# Editing a minibinder against CysQ, trial by trial

The starting design was a 77-residue minibinder that lay with its four strands against the 3'(2'),5'-bisphosphate nucleotidase CysQ from Rhodobacterales. All structures here were modelled, so read every effect on binding as a prediction rather than a measurement.

Target sequence: MQDLDTIKKAAIEASKIALSYSDKNFKTWDKDAGAGPVTEVDIEIDNFLRTFLLKCEPDYGWLSEETEDNTARLGKSKVFIVDPIDGTRSFIAGDKTWAHSIAVAEKGKPIAAVVYLPRMDLLYTAEIGNGAFLNGEKITVSEVCDLMDAKILAKNRCLKKRIGKMDSQTF

Starting binder: GYSRYLFLLADEDKGRLYITLFELDEDTGRIEEGIVMAASDDTITVFSIKPDINADDYDDDELADALLDKIEERLNS

Here is the predicted structure of the unmutated complex.
Amino acid sequence: MQDLDTIKKAAIEASKIALSYSDKNFKTWDKDAGAGPVTEVDIEIDNFLRTFLLKCEPDYGWLSEETEDNTARLGKSKVFIVDPIDGTRSFIAGDKTWAHSIAVAEKGKPIAAVVYLPRMDLLYTAEIGNGAFLNGEKITVSEVCDLMDAKILAKNRCLKKRIGKMDSQTF
Amino acid sequence: GYSRYLFLLADEDKGRLYITLFELDEDTGRIEEGIVMAASDDTITVFSIKPDINADDYDDDELADALLDKIEERLNS
Repeated sequence: MQDLDTIKKAAIEASKIALSYSDKNFKTWDKDAGAGPVTEVDIEIDNFLRTFLLKCEPDYGWLSEETEDNTARLGKSKVFIVDPIDGTRSFIAGDKTWAHSIAVAEKGKPIAAVVYLPRMDLLYTAEIGNGAFLNGEKITVSEVCDLMDAKILAKNRCLKKRIGKMDSQTF
Repeated sequence: GYSRYLFLLADEDKGRLYITLFELDEDTGRIEEGIVMAASDDTITVFSIKPDINADDYDDDELADALLDKIEERLNS
């Protein structure tokens, strides 16, 4: 309960940082061979999220895509797991299909998770015992199965256009 | 260049939803690394995956099935 609210708020605040760089230059470089690009925005958001989340839960461990893993998280009952910007290439290109990904794991098992695509206004959340949600509305297996036939055709159209936009009708 | 896909997949037998974000290399057709959130009443899993799939080899129905197969292999490993 509290963990989901914390990481959801953190993802929303991270998006404000990311969106502040719309139409702005930012420093970009390549990680170690073949790992793909990273930007100063990834680093800024990683630093923000570490500060924000560990202020809320000082005893949790920390694992991030952009921070070196260390043994300090070992022995913690709960761990924040963060990817500040998933889809950095899309972010650099000014596309809409990138996300903030934040989870809490307890004893190695995720118990709450957020995937937020702010340019698409898609806030996916899930927590143990309560299921999965899009923008606060519960997603059910039967609804997804009904949509998949229509969404498969839409996804094929999006693939051929190579626009990177996510059709909001994916539900 | 690259584009990204949001797939919303489901497994009725397991009562599980998959919210997936995959990166497509538009020059080669390869589906690169993606993020998967797999959720049911009892479990949540979040992980990254490189499915080693070329989208050009599949129609839309086949692609969704192939991605789900790779996700399930990862969950069961």

At one end of the interface, binder R4 and E23 formed salt bridges with target D86 and R89. In the middle, binder I19, M37 and I44 covered a largely nonpolar stretch of target strands, including I111, A113, Y124 and A126. Binder L17 sat against target I139, V141 and V144.

Each trial edited the best binder so far, called the template, and was compared with it.

## Trial 1: M37F + D60R

Following M37F + D60R, predicted binding to the target was reduced, and the template stayed. The variant had no reliable placement. Binder M37, in strand 3, had rested against target A113, Y124 and A126, while D60, in the helix, only grazed target L153. A rigid ring may have fitted worse than flexible methionine, but the charge reversal could also have been responsible.

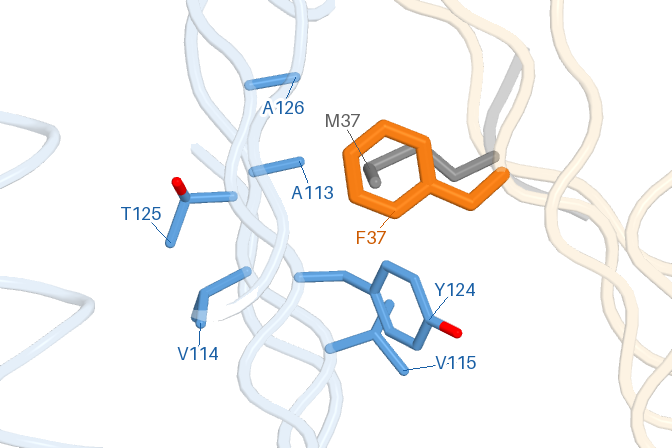
M37F near target A113, Y124 and A126, with the old side chain gray, the new one orange and target residues blue. These views use one predicted model apiece and draw its polar contacts as dashes; the description keeps to bonds found in a majority of the models.

## Trial 2: R4S + Y5I

In silico, R4S + Y5I raised affinity for the target, and both edits were carried forward. In strand 1, serine gave up arginine's salt bridge with target D86, but kept the hydrogen bond to the target T97 backbone and added one to target S90. Position 5 touched the target only lightly before and after.

The binder resettled, with its L21 reaching target W98 and its E23 bonding to the target R89 backbone. The smaller residue may have let it sit closer, though neither edit was tested alone.

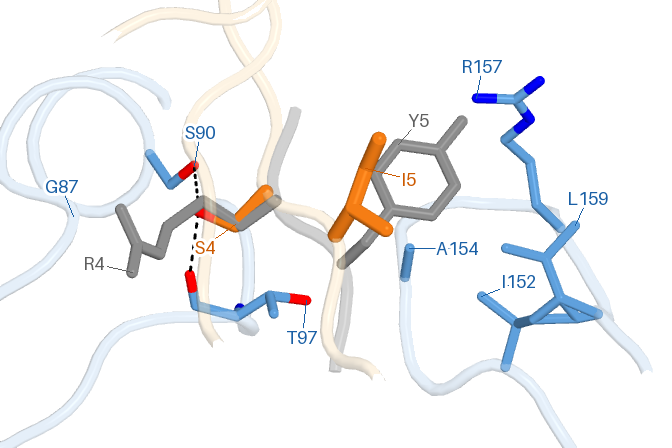
R4S + Y5I with target G87, S90, T97, I152 and L159.

## Trial 3: I5E + L17I

I5E + L17I rendered the binder more potent at binding in the model, and the pair entered the template. Binder E5 only brushed target T97 and K155. In strand 2, I17 kept leucine's contacts with target I139, V141 and V144 but dropped T140. Isoleucine plausibly suited that greasy patch, but the binder also moved, and the contacts did not explain the gain.

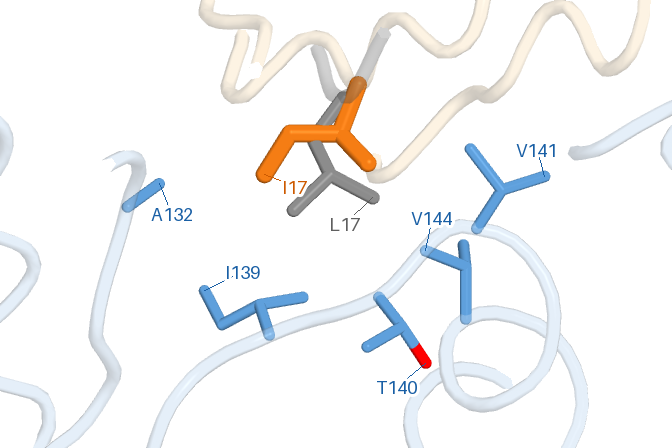
L17I among target I139, T140, V141 and V144.

## Trial 4: I44V

With I44V, the binder was predicted to bind more readily, so valine was kept. This strand 4 residue still met target P110, I111, A126 and E127, losing only I128. Elsewhere, binder L6 gained contact with target Y124 and binder F7 with target K161, although binder K14 came near the like-charged target R157. The benefit may have come from these wider adjustments, since valine added no contact itself.

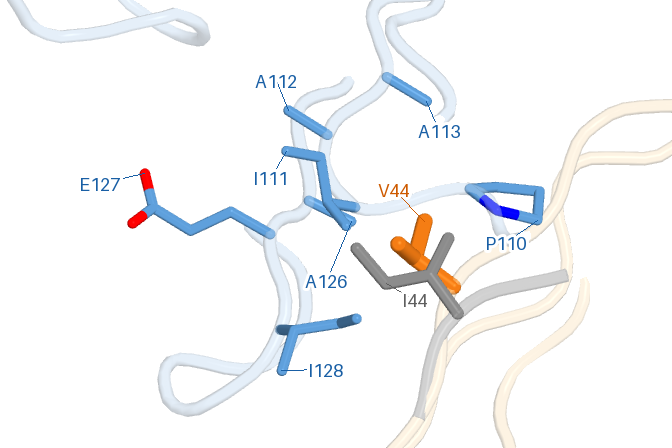
I44V beside target P110, I111, A126, E127 and I128.

## Trial 5: E12R

For the E12R variant, expected binding was on par with the template's, so the edit was not adopted. Arginine in this loop retained contact with target V141 and C145 but lost N156, including a backbone hydrogen bond. The binder shifted, and its residues 7 to 9 lost contacts with target residues 159 to 161. Apparently neither those contacts nor the negative charge was essential.

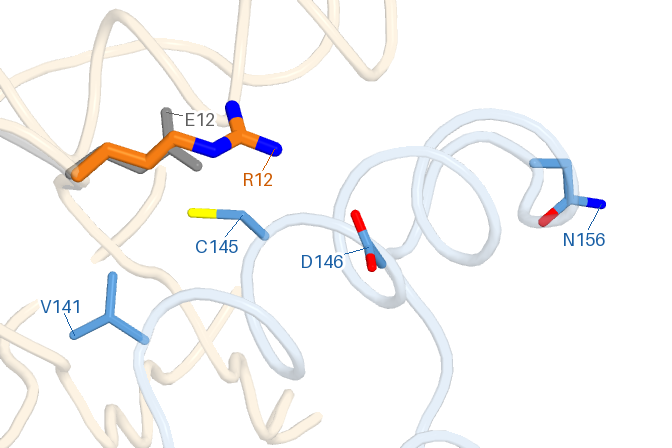
E12R near target V141, C145 and N156.

## Trial 6: E12R + E23I + V44T

E12R + E23I + V44T came out as probably far looser than the template and was discarded. No dependable complex emerged. E12R alone had been neutral, which pointed to the other edits or the combination. E23I removed strand 2's means of forming a salt bridge with target R89, and V44T put a hydroxyl into the mostly nonpolar site by target P110 and I111. Either could have been costly.

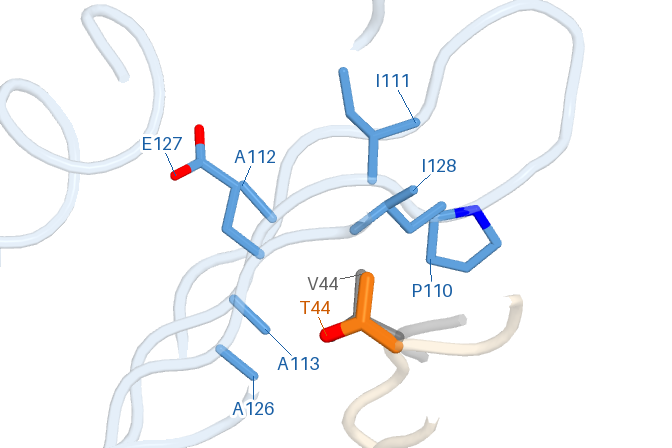
V44T with target P110, I111, A126 and E127.

## Trial 7: S4I + L21I + A39M

Following S4I + L21I + A39M, predicted binding fell sharply, and the template was retained. The model could not place this variant with confidence. Isoleucine lacked the hydroxyl that binder S4 offered target S90 and T97. L21I changed the branching of a strand 2 residue lying against target D86, T97 and W98, and A39M added bulk in strand 3 near target A126 and A132. Lost hydrogen bonds and crowding were both plausible causes.

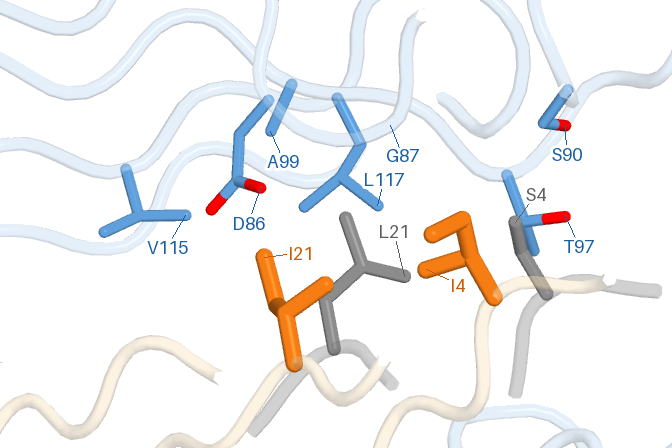
S4I + L21I near target D86, G87, S90 and T97.

## Trial 8: E12W

In silico, E12W left affinity about the same, and it was not kept. Tryptophan preserved the contact with target V141 and the backbone bond to target N156, but lost C145. Binder E5 gained a salt bridge with target R162 while binder D60 lost one with target K161. Together with E12R, this suggested a tolerant loop position.

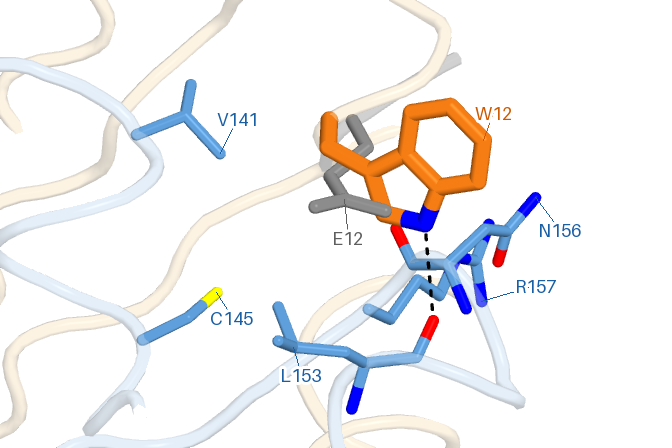
E12W beside target V141, C145 and N156.

## Trial 9: I35S + D41K + L68Q

I35S + D41K + L68Q made the binder a more potent one by prediction, and all were carried forward. In strand 3, serine replaced a nonpolar contact against target D86 with a hydrogen bond, a sensible match for a carboxylate. Loop residue K41 lost aspartate's salt bridge with target K138 but kept the backbone bond to target G129. In the helix, Q68 let go of target R157.

The binder repositioned, bringing its V44 against target I128 and its V46 against target P110, and giving up contacts around target C158 to K161. No edit could be credited alone.

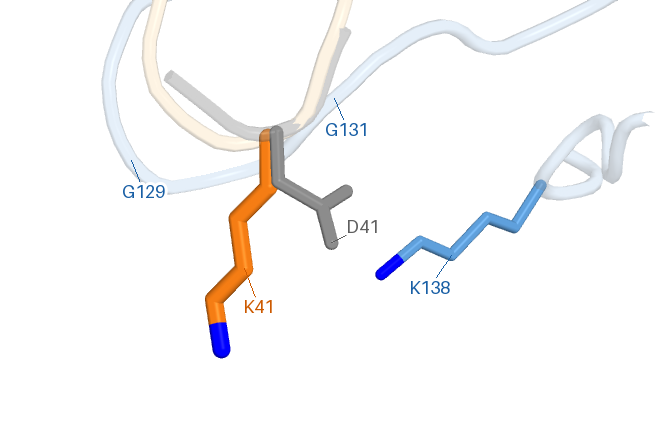
D41K with target G129, G131 and K138.

## Trial 10: S4Y + L21Y

With S4Y + L21Y, the binder was expected to bind far less readily, so the template stood. No trustworthy arrangement was found. Binder S4 had been hydrogen-bonded to target S90 and T97, and binder L21 had lain against target D86. Two large rings may have overfilled this corner of the target.

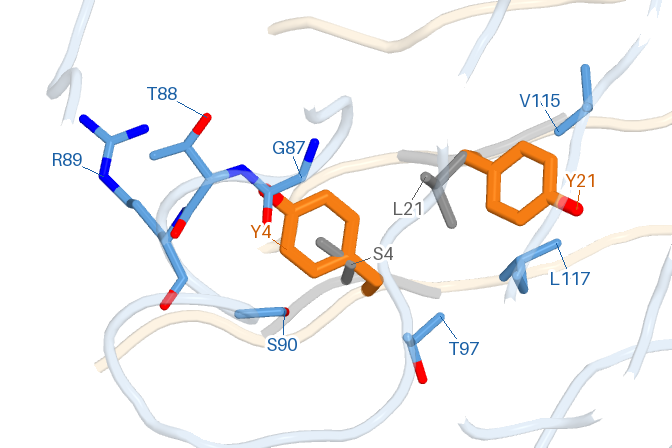
S4Y + L21Y laid onto the template's pose, near target G87, R89, S90 and T97.

## Trial 11: D25N + V44I + T45S

For D25N + V44I + T45S, predicted binding was stronger than the template's, and the variant took its place. Position 25 in strand 2 had no lasting target contact either way, and position 45 in strand 4 only skimmed target P110. The restored I44 kept valine's partners and added target A112. As the binder adjusted, its L21 reached target T97 and its K41 settled against target G129.

Isoleucine may have filled the site better here. Since valine had won in trial 4, the preferred size might depend on the rest of the design.

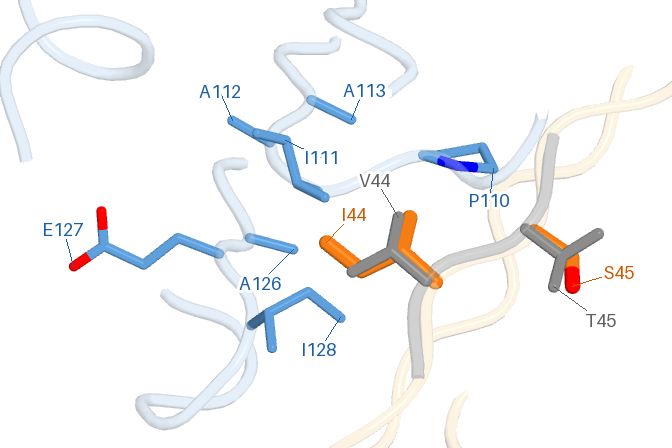
V44I + T45S by target P110, I111, A112, A126 and I128.

## Trial 12: D42I

D42I was flagged as probably much looser than the template and was dropped. The variant had no credible bound position, although binder D42 had made only glancing contact with target I128 and G129. Those contacts did not explain the loss. Aspartate often stabilizes turns, so a β-branched residue may have distorted the loop in which binder K41 bonded to target G129.

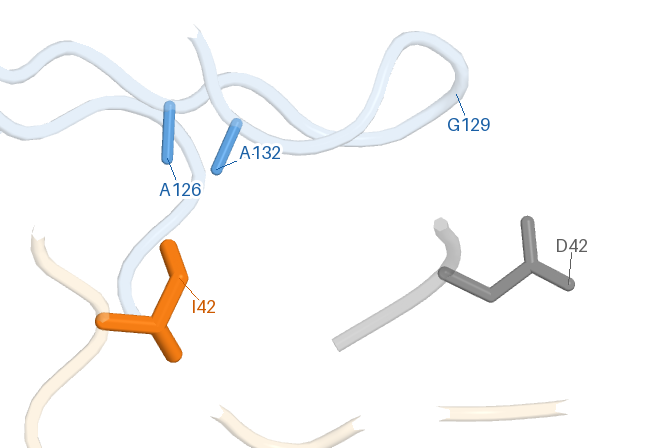
D42I laid onto the template's pose, near target A126, G129 and A132.

## Trial 13: L6N + S35T

Following L6N + S35T, computed binding was essentially unaltered, as was the template. In strand 1, asparagine replaced leucine's faint contacts with firmer ones to target L117 and Y124, including a hydrogen bond to the tyrosine. Binder T35 kept the bond to target D86. However, the binder moved, and its E23, M37 and D60 lost packing against target R89, V115 and R157 respectively, perhaps cancelling the gains.

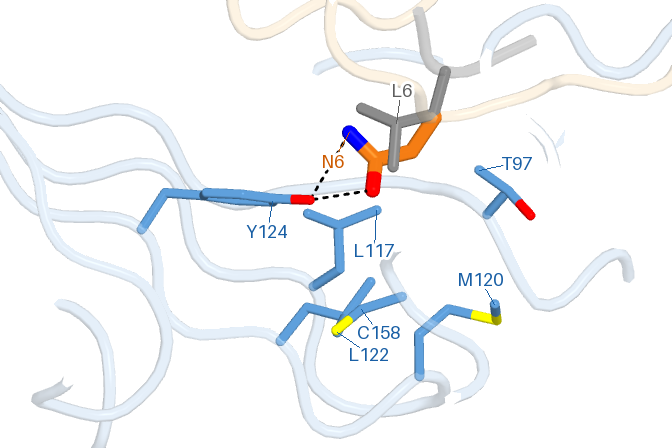
L6N among target T97, L117, M120, L122 and Y124.

## Trial 14: T43S + D60E

In silico, T43S + D60E made no real difference to affinity, and neither edit was kept. Loop position 43 stayed at the fringe of target I128. In a shifted complex, binder E60 lay against target L159 and lacked aspartate's salt bridge with target R157, suggesting that the bridge was dispensable.

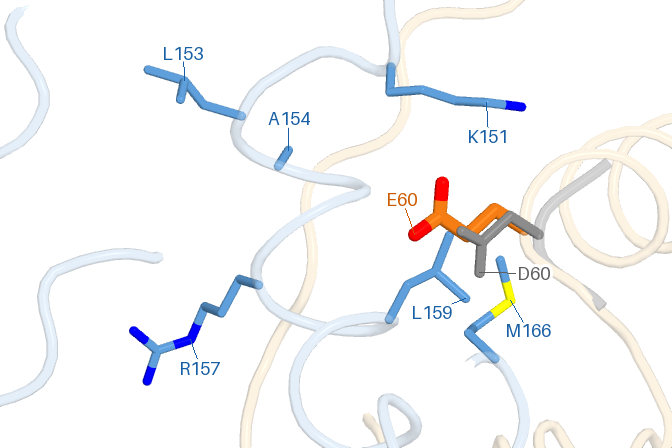
D60E near target L153, A154, R157 and L159.

## Trial 15: L6N + D60M + A64F

L6N + D60M + A64F left the modelled binder neither more nor less potent, so the template remained. Binder N6 again bonded to target Y124. With the binder reseated, its M60 traded the target R157 salt bridge for contact with target I152 and K155, and its F64 spread over target M148, K151 and I152. More nonpolar contact from the helix brought no net predicted gain in this combination.

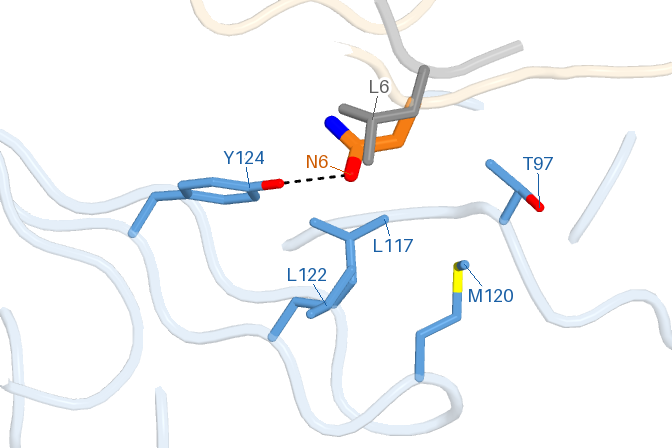
L6N beside target T97, L117 and Y124.

## Trial 16: Y2H + L8I + Y58F

With Y2H + L8I + Y58F, the binder was predicted to bind as before, and the edits were set aside. In strand 1, H2 lay against target R89 as tyrosine had, while I8 kept target Y124 and V144 but lost I152. Loop position 58 stayed off the interface. Despite some movement, these similar side chains seemed to do much the same jobs.

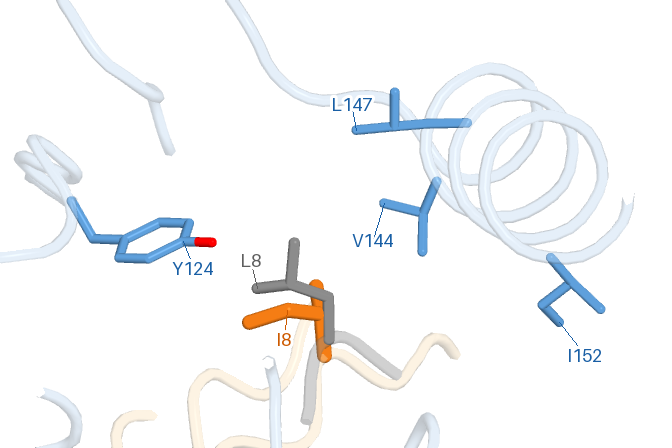
L8I with target Y124, V144, L147 and I152.

## What the predictions favor for this target

The best design came from trial 11. It was predicted to bind far better than the start, with a confidently modelled interface, and differed by R4S + Y5E + L17I + D25N + I35S + D41K + T45S + L68Q.

Final binder: GYSSELFLLADEDKGRIYITLFELNEDTGRIEEGSVMAASKDTISVFSIKPDINADDYDDDELADALQDKIEERLNS

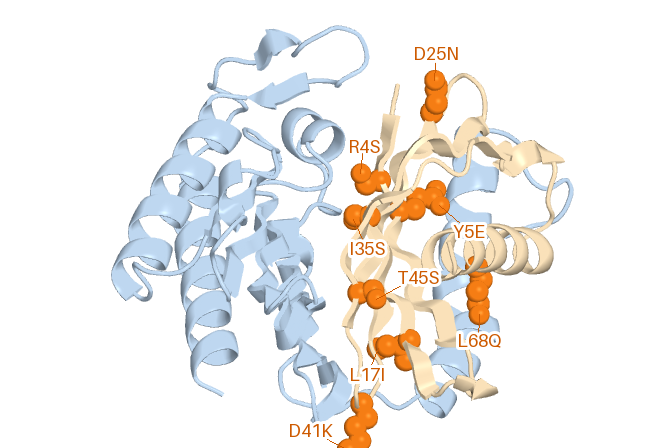
The whole final complex, with the target pale blue, the binder pale orange and side chains that differ from the start as orange spheres.

The predictions favor nonpolar side chains across the target's strands and the patch around its V141 and V144: binder L8, I17, I19, M37, and isoleucine or valine at 44. At the polar end, they favor serine at binder position 4 for target S90, serine or threonine at 35 for target D86, and E23 paired with target R89, with L21 alongside. Binder position 41 held target G129 through its backbone with either charge, while positions 6, 12 and 60 allowed some variety.

The clearest single edit to avoid is D42I. Bulky residues at binder position 4, replacements for L21, E23 or M37, and threonine at 44 also call for caution, though each fared badly only alongside other edits.